Designing a minibinder for a bacterial polyphosphate kinase-2-related protein

The target is a bacterial protein containing a polyphosphate kinase-2-related domain. Its site combines helical surface with neighbouring loops and mixes hydrophobic, polar and charged side chains.

Target sequence: MAQPIKVTSKIRLSNFKPDYRAGMSKEEAREQTTKLCFRIAELQQLLYANSNHSLIILLQGMDTSGKDGAGKRVLEFVPPSGVETTSFKVPSSEELAHDYLWRAHKAVPRYGHFGVFNRSYYEDVLVVRVMDLVPKPVWKARYEQINSFEKLLSDNNYIVLKFFLHISKEEQAARLRARIEDPTKNWKFEESDLEMRKHWDDFQEAYEDAINKCSTNYAPWHIIPADHKWFRDYAIAGVVVDALQKLKMKWPKPKIDLSKVKIK

The starting binder has 82 residues, with two helices joined by an aspartate-rich loop: QRRRPFSYKDFLEYQIEYIKYLIKKLIKYLNGDDDDDDDDDDDDDDDGTSENILIIYYKLEQLPRLLARFIEYLAEFIEQKR

In silico complex, binder last:
């Protein structure tokens, strides 16, 4: 039975299989993804030429869910100068001197560009909630504030596509073990990776609430099965192509008859 | 609404960058290089040989269309300078 990707009604994450692949083989998905990624690059050229919209690809998920890899694959053929990538890490002292959306609004890309948010302002209803970093009434008010912020962006020609990279707890463990066992990668392992895993259920609940309260027609959430990296990338690329094709962009027409142009 | 008007110069410069970027990726795939250094969330066990060939064919198919579009906008840019 087909599993939906776009969130249009109330969901339970437990009803979504992280290893869902729509019956596709790895080889089939990779071939289709390559075609989609070339199409994304062409659509970005159209977006740049028209410069009347921008696209934000917002990536959230548990550690090892593939946020970095998904962004790199989906935009593989887009020139880096057309993409503005922001990683939302622990806020700096400067960022903490402002409201939580200040750094997010600064990160919004120029028209004609893509923006990639590796984590996002949703951290302020995720880790902030799970770790009790502010009083409950403060973060509970943020869902409505986030919806208003995304409405402001949407009203100003930003296309906001939100992706939750849904991995199983077992797959996370396998990916963490592979990192520990790889001599070229084990220096990056941090004990905090295990600490966040101890709060798995709380994070899943926090993600579920954010999705249910913040998936709107103007800035929808998408639940991406991410146990298979090749399906994860296929699903994201498909959503991006569909959103950009709905703009029905056309190349700006030259004002002159090109058959008469002489280049000396 | 205050919007930046279309700039043929900016578009042509970006098209040059796009073409150069695609050629760079093609050369990398022809050399068998994989510059994927993402180790946080990508332990991909795929066979890259057939995927590299598909990417090469796609890039070769795109070049004529990209060049045609570049020439169209270059011609318009030259006309504007007359």
């Amino acid at each position: 039975m087909a599993q939906p990707i776009k969130v249009t009604s109330k969901i339970r994450l437990s009803n979504f299989k992280p290893d869902y692949r729509a019956g596709m083989s790895k080889e089939e998905a990779r071939e289709q993804t390559t075609k989609l990624c070339f199409r994304i690059a062409e659509l970005q050229q159209l977006l740049y030429a028209n410069s009347n919209h921008s696209l934000i690809i917002l990536l959230q998920g548990m550690d090892t869910s593939g946020k970095d890899g998904a962004g790199k694959r989906v935009l593989e053929f887009v020139p880096p100068s057309g993409v503005e990538t922001t990683s939302f890490k622990v806020p700096s002292s400067e960022e903490l001197a402002h409201d939580y959306l200040w750094r997010a609004h600064k990160a919004v890309p120029r028209y004609g560009h893509f923006g990639v948010f590796n984590r996002s302002y949703y951290e302020d209803v995720l880790v902030v909630r799970v770790m009790d970093l502010v009083p409950k009434p403060v973060w509970k008010a943020r869902y409505e504030q986030i919806n208003s912020f995304e409405k402001l962006l949407s009203d100003n020609n930003y296309i906001v596509l939100k992706f939750f990279l849904h991995i199983s707890k077992e797959e996370q463990a396998a990916r963490l073990r592979a990192r520990i066992e790889d001599p070229t990668k084990n220096w990056k392992f941090e004990e905090s990776d295990l600490e966040m895993r101890k709060h798995w259920d709380d994070f899943q609940e926090a993600y579920e609430d954010a999705i249910n309260k913040c998936s709107t027609n103007y800035a929808p959430w998408h639940i991406i099965p991410a146990d298979h990296k090749w399906f994860r990338d296929y699903a994201i690329a498909g959503v991006v192509v569909d959103a950009l094709q709905k703009l029905k962009m056309k190349w700006p027409k030259p004002k002159i008859d090109l058959s008469k142009v002489k280049i000396k | 609404q205050r919007r930046r008007p279309f700039s043929y110069k900016d578009f042509l410069e970006y098209q040059i960058e796009y073409i150069k970027y695609l050629i760079k990726k093609l050369i990398k795939y022809l050399n068998g290089d994989d510059d994927d250094d993402d180790d946080d969330d990508d332990d991909d066990d795929d066979d890259g040989t057939s995927e590299n060939i598909l990417i090469i064919y796609y890039k070769l198919e795109q070049l004529p269309r990209l060049l045609a579009r570049f020439i169209e906008y270059l011609a318009e840019f030259i006309e504007q300078k007359r």

All structures and effects on binding here are computational judgements, not measurements. Each design makes replacements in the template, the best binder so far.

In the binder's first helix, Y18 rests against target A41, Q45 and P79, while loop residue D43 pairs with target K185. How does Y18M+D43G affect recognition?

Prediction: Recognition suffers, and the binder cannot be placed reliably. Losing the ring, the salt bridge or both may be responsible.

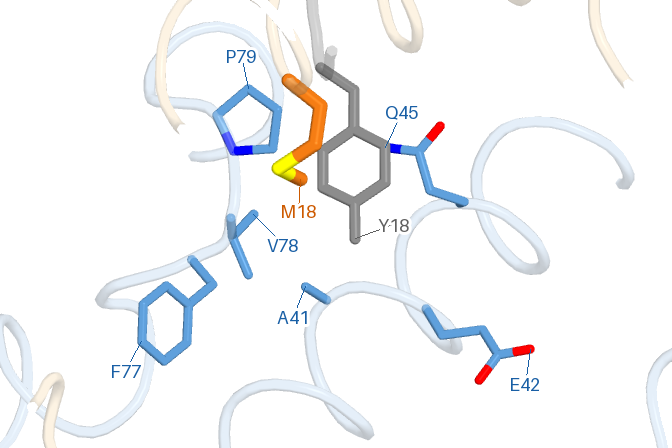
Y18M near target A41, Q45 and P79, with the old side chain gray, the new one orange and target residues blue. Only one of the repeated predictions is pictured each time, with dashes for its possible hydrogen bonds; the text goes by what most predictions agree on, which may be fewer bonds.

Binder Y18 has those same neighbours, and loop residue D39 touches target K185 and pairs with target K188. How does Y18D+D39T rate for affinity?

Prediction: Negative, most likely, with no dependable binding position. Aspartate may be too short and charged for this partly hydrophobic niche, and threonine cannot form a salt bridge.

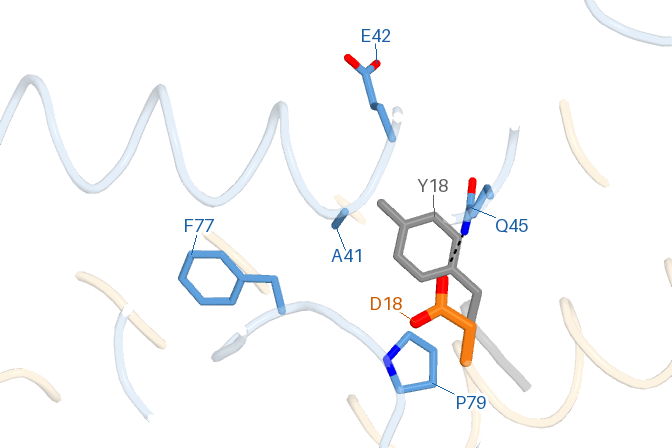
Y18D beside target A41, Q45 and P79.

First-helix F11 touches target A49 and W251; second-helix I55 touches target F77. Does F11W+I55Y compromise binding relative to the template?

Prediction: Yes, it does, and the arrangement becomes uncertain. Both side chains grow, possibly crowding their hydrophobic partners.

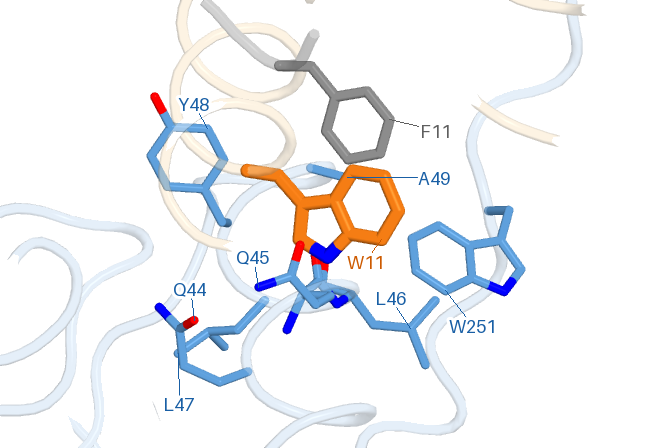
F11W near target A49 and W251.

Near the binder's N-terminus, F6 meets target A49 and P252. Loop residue D38 touches target D68 and K72 and hydrogen-bonds to target G69's backbone. What does F6I+D38L do to recognition?

Prediction: Recognition weakens, and no clear binding mode emerges. Isoleucine offers no flat ring, and leucine may suit polar surroundings poorly.

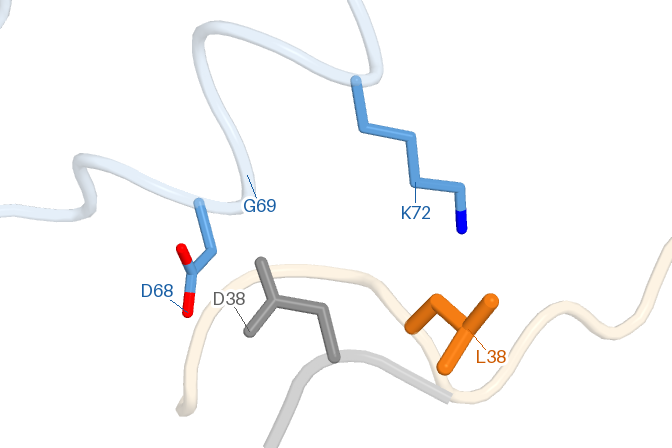
D38L beside target D68, G69 and K72.

In the first helix, Y14 hydrogen-bonds to target Q44 amid target Q45, Y48, P79, S81 and G82, and L22 touches target F77. Is Y14F+L22G positive, negative or null for affinity?

Prediction: Probably negative, with the placement unresolved. Phenylalanine lacks the hydrogen-bonding hydroxyl, while glycine removes packing and may loosen the helix.

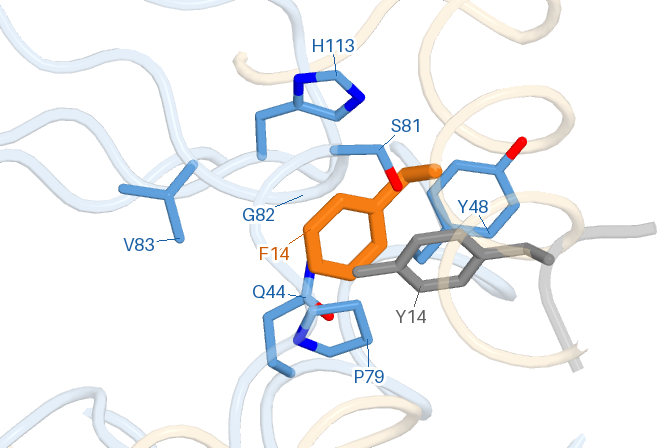
Y14F near target Q44, Y48 and P79.

First-helix Y21 covers target F77 through P80 and hydrogen-bonds to target E76's backbone. Second-helix K59 lies against target F38 and F77. Does Y21P+K59P compromise binding?

Prediction: Yes, binding is poorer, and no trustworthy complex results. Proline interrupts backbone hydrogen bonding and plausibly distorts both helices.

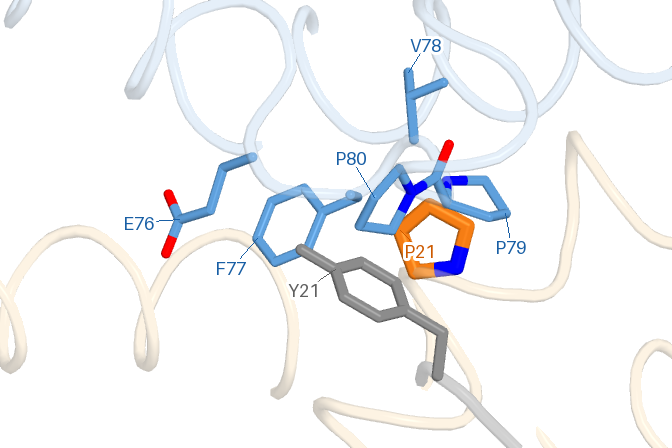
Y21P beside target E76 through P80.

Loop residue D40 sits near the like-charged target D68, and the binder's second-helix E76 grazes target P254. How does D40N+E76F affect recognition?

Prediction: Recognition looks essentially the same, so the template stays. Neither new residue holds a lasting contact, and binder L22, D37 and D39 lose interactions, perhaps offsetting any relief of repulsion.

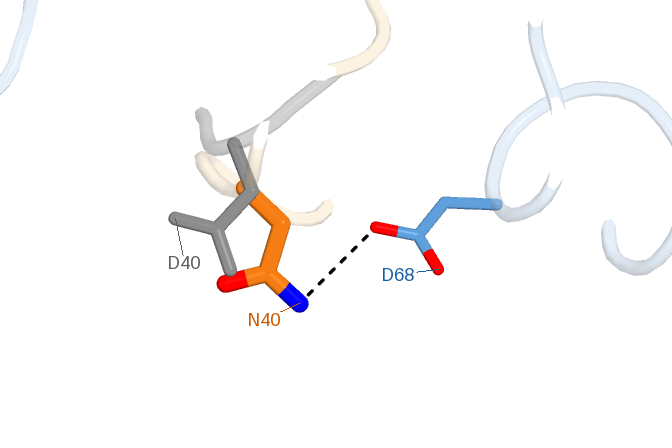
D40N near target D68.

The binder's terminal Q1 brushes target N156, and Y18 sits against target A41, Q45 and P79. How does Q1G+Y18H rate for affinity?

Prediction: Positive, most likely, and this becomes the template. G1 makes no stable contact. H18 keeps tyrosine's neighbours and adds hydrogen bonds to target Q45 and the backbone of target F77. A compact polar ring seems to offer what methionine and aspartate cannot, though neither replacement is tested alone.

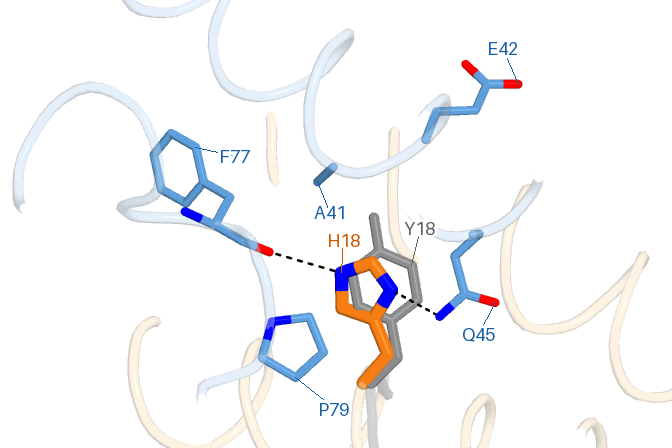
Y18H beside target A41, Q45, F77 and P79.

Binder Y14 hydrogen-bonds to target Q44 and lies against target Y48 and P79. First-helix K25 pairs with target E76 and touches target F77. Does Y14S+K25R compromise binding?

Prediction: Yes, severely, leaving no reliable placement. Arginine preserves the charge, so suspicion falls on serine, which probably cannot fill the ring's space.

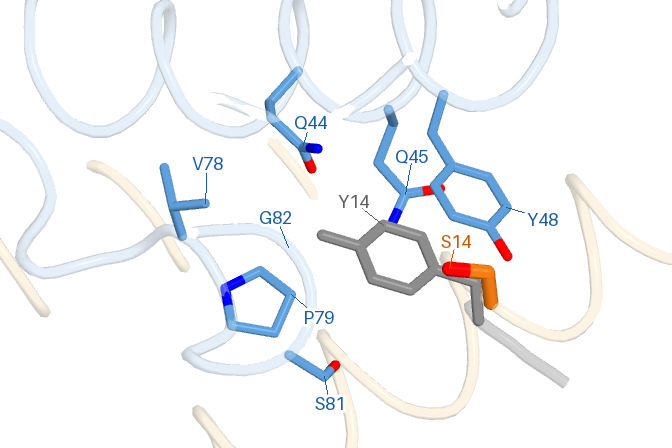
Y14S near target Q44, Y48 and P79.

Second-helix R69 and Y73 both touch target W251; the arginine pairs with target E42, and the tyrosine hydrogen-bonds to target P252's backbone. What does R69K+Y73D do to recognition?

Prediction: Recognition suffers greatly, and the binder's position is in doubt. Both replacements give up flat groups that may suit the tryptophan, and aspartate is probably too short to keep the hydrogen bond.

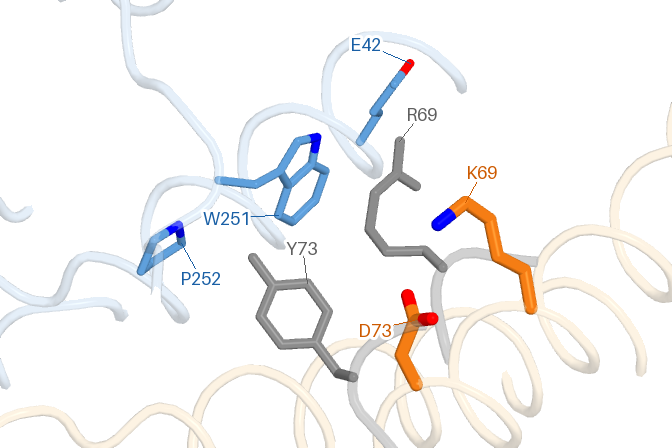
R69K+Y73D near target E42, W251 and P252.

The backbone of binder D38 now hydrogen-bonds to target K72, and second-helix Q62 touches target F38. Is D38Q+Q62A positive, negative or null for affinity?

Prediction: Most likely positive, and both replacements carry forward. Binder Q38 makes a backbone hydrogen bond to target K188 instead, and A62 still touches target F38. Helix-favoring alanine may suit that ring better, while glutamine, unlike leucine, keeps the loop polar. Their contributions cannot be separated.

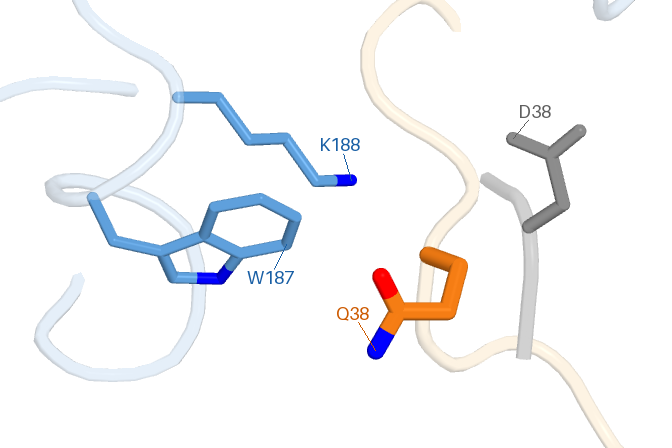
D38Q beside target W187 and K188.

Neither R4, near the binder's N-terminus, nor second-helix E51 holds a lasting target contact in this template. Does R4E+E51F compromise binding?

Prediction: Yes, by a wide margin. E4 makes no stable contact, F51 leans on target R30 and R73, and binder Q38 and D39 lose backbone hydrogen bonds to target K188. The contacts do not explain so large a drop.

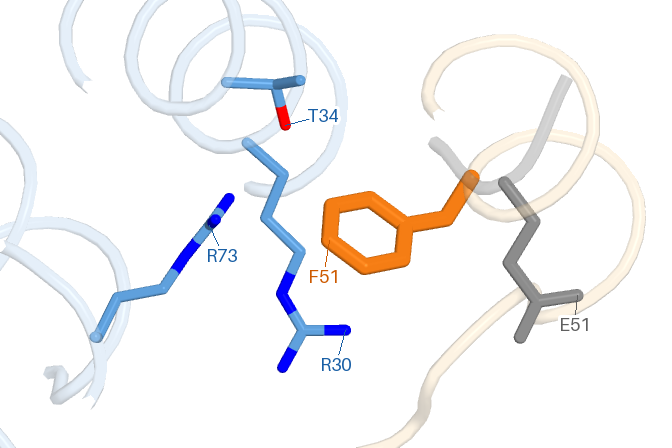
E51F beside target R30, T34 and R73.

First-helix E17 just reaches target S81, and second-helix K59 now has no consistent partner. How does E17D+K59L affect recognition?

Prediction: Recognition improves, giving a new template. D17 hydrogen-bonds to target S81, L59 nestles against target F38 and F77, and binder E51 gains salt bridges to target R30 and R73. Leucine plausibly suits the aromatic patch better than lysine while supporting the helix, unlike proline, but aspartate may share the credit.

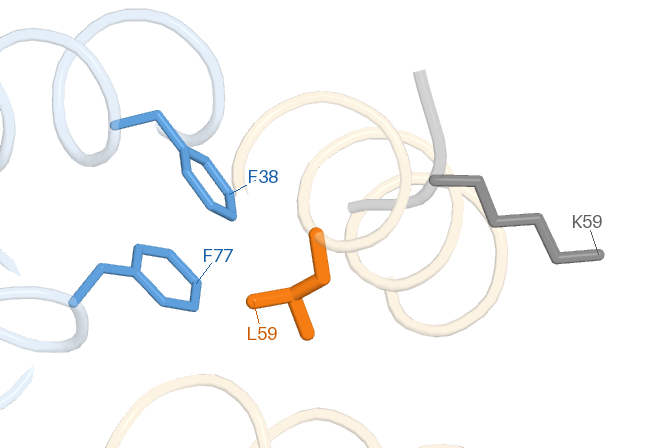
K59L beside target F38 and F77.

Binder Y14 hydrogen-bonds to target Q44 and contacts target Y48, P79, S81 and G82. Second-helix Y58 covers target T34, K35 and F38. How does Y14H+Y58H rate for affinity?

Prediction: Null, most likely, so the template stands. H58 keeps the same neighbours. H14 touches less surface, retaining target Y48, but hydrogen-bonds to target Q44 and Q45. Position 14 may need both a ring and a polar group, a combination phenylalanine and serine lack.

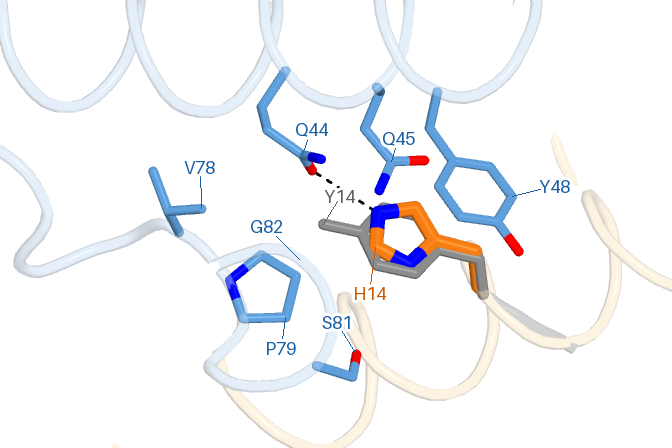
Y14H beside target Q44, Q45 and Y48.

Binder E51 pairs with target R30 and R73, while binder E76 skims target K253. Does E51F+E76A compromise binding?

Prediction: No, it roughly matches the template, which is retained. F51 rests on target R30 and A76 on target P254, and this packing may offset the lost salt bridges. The earlier drop with E51F may therefore reflect R4E or the different template.

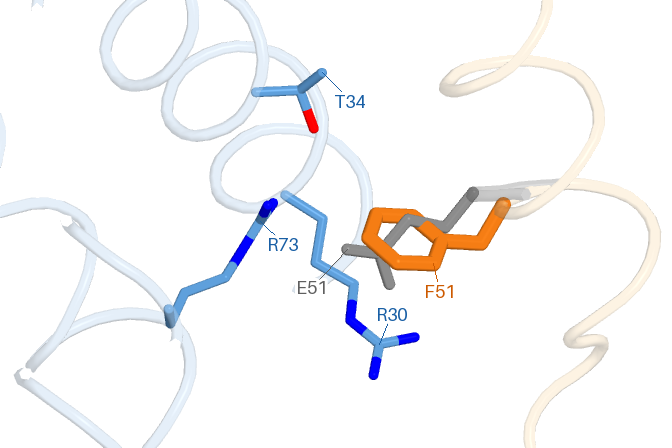
E51F near target R30, T34 and R73.

The best design carries Q1G+E17D+Y18H+D38Q+K59L+Q62A. It is predicted to bind far better than the start, with a confidently modelled interface: GRRRPFSYKDFLEYQIDHIKYLIKKLIKYLNGDDDDDQDDDDDDDDDGTSENILIIYYLLEALPRLLARFIEYLAEFIEQKR

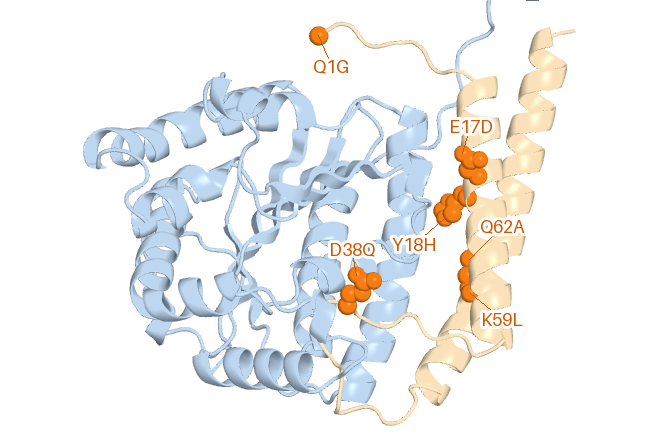
The final complex, target pale blue and binder pale orange, with side chains that differ from the start as orange spheres.

What does this target want from a binder? On the first helix, the predictions favor rings that also hydrogen-bond: tyrosine or histidine at 14 for target Q44, histidine at 18 for target Q45, and tyrosine at 21 along the target's F77 to P80 loop. Binder D17 and K25 add polar links to target S81 and E76.

The favored design surrounds target F38 and F77 with binder L22, I55, Y58, L59 and A62, mostly hydrophobic side chains, although histidine appears acceptable at 58. Binder F6, F11, R69 and Y73 cover the patch around target A49, W251 and P252. Contacts from the acidic loop shift between designs and seem less dependable.

Since replacements come in pairs, the warnings are tentative. The predictions argue against proline or glycine at helical contacts, removing the ring at 14, 18 or 73, enlarging 11 and 55 together, and combining R4E with E51F.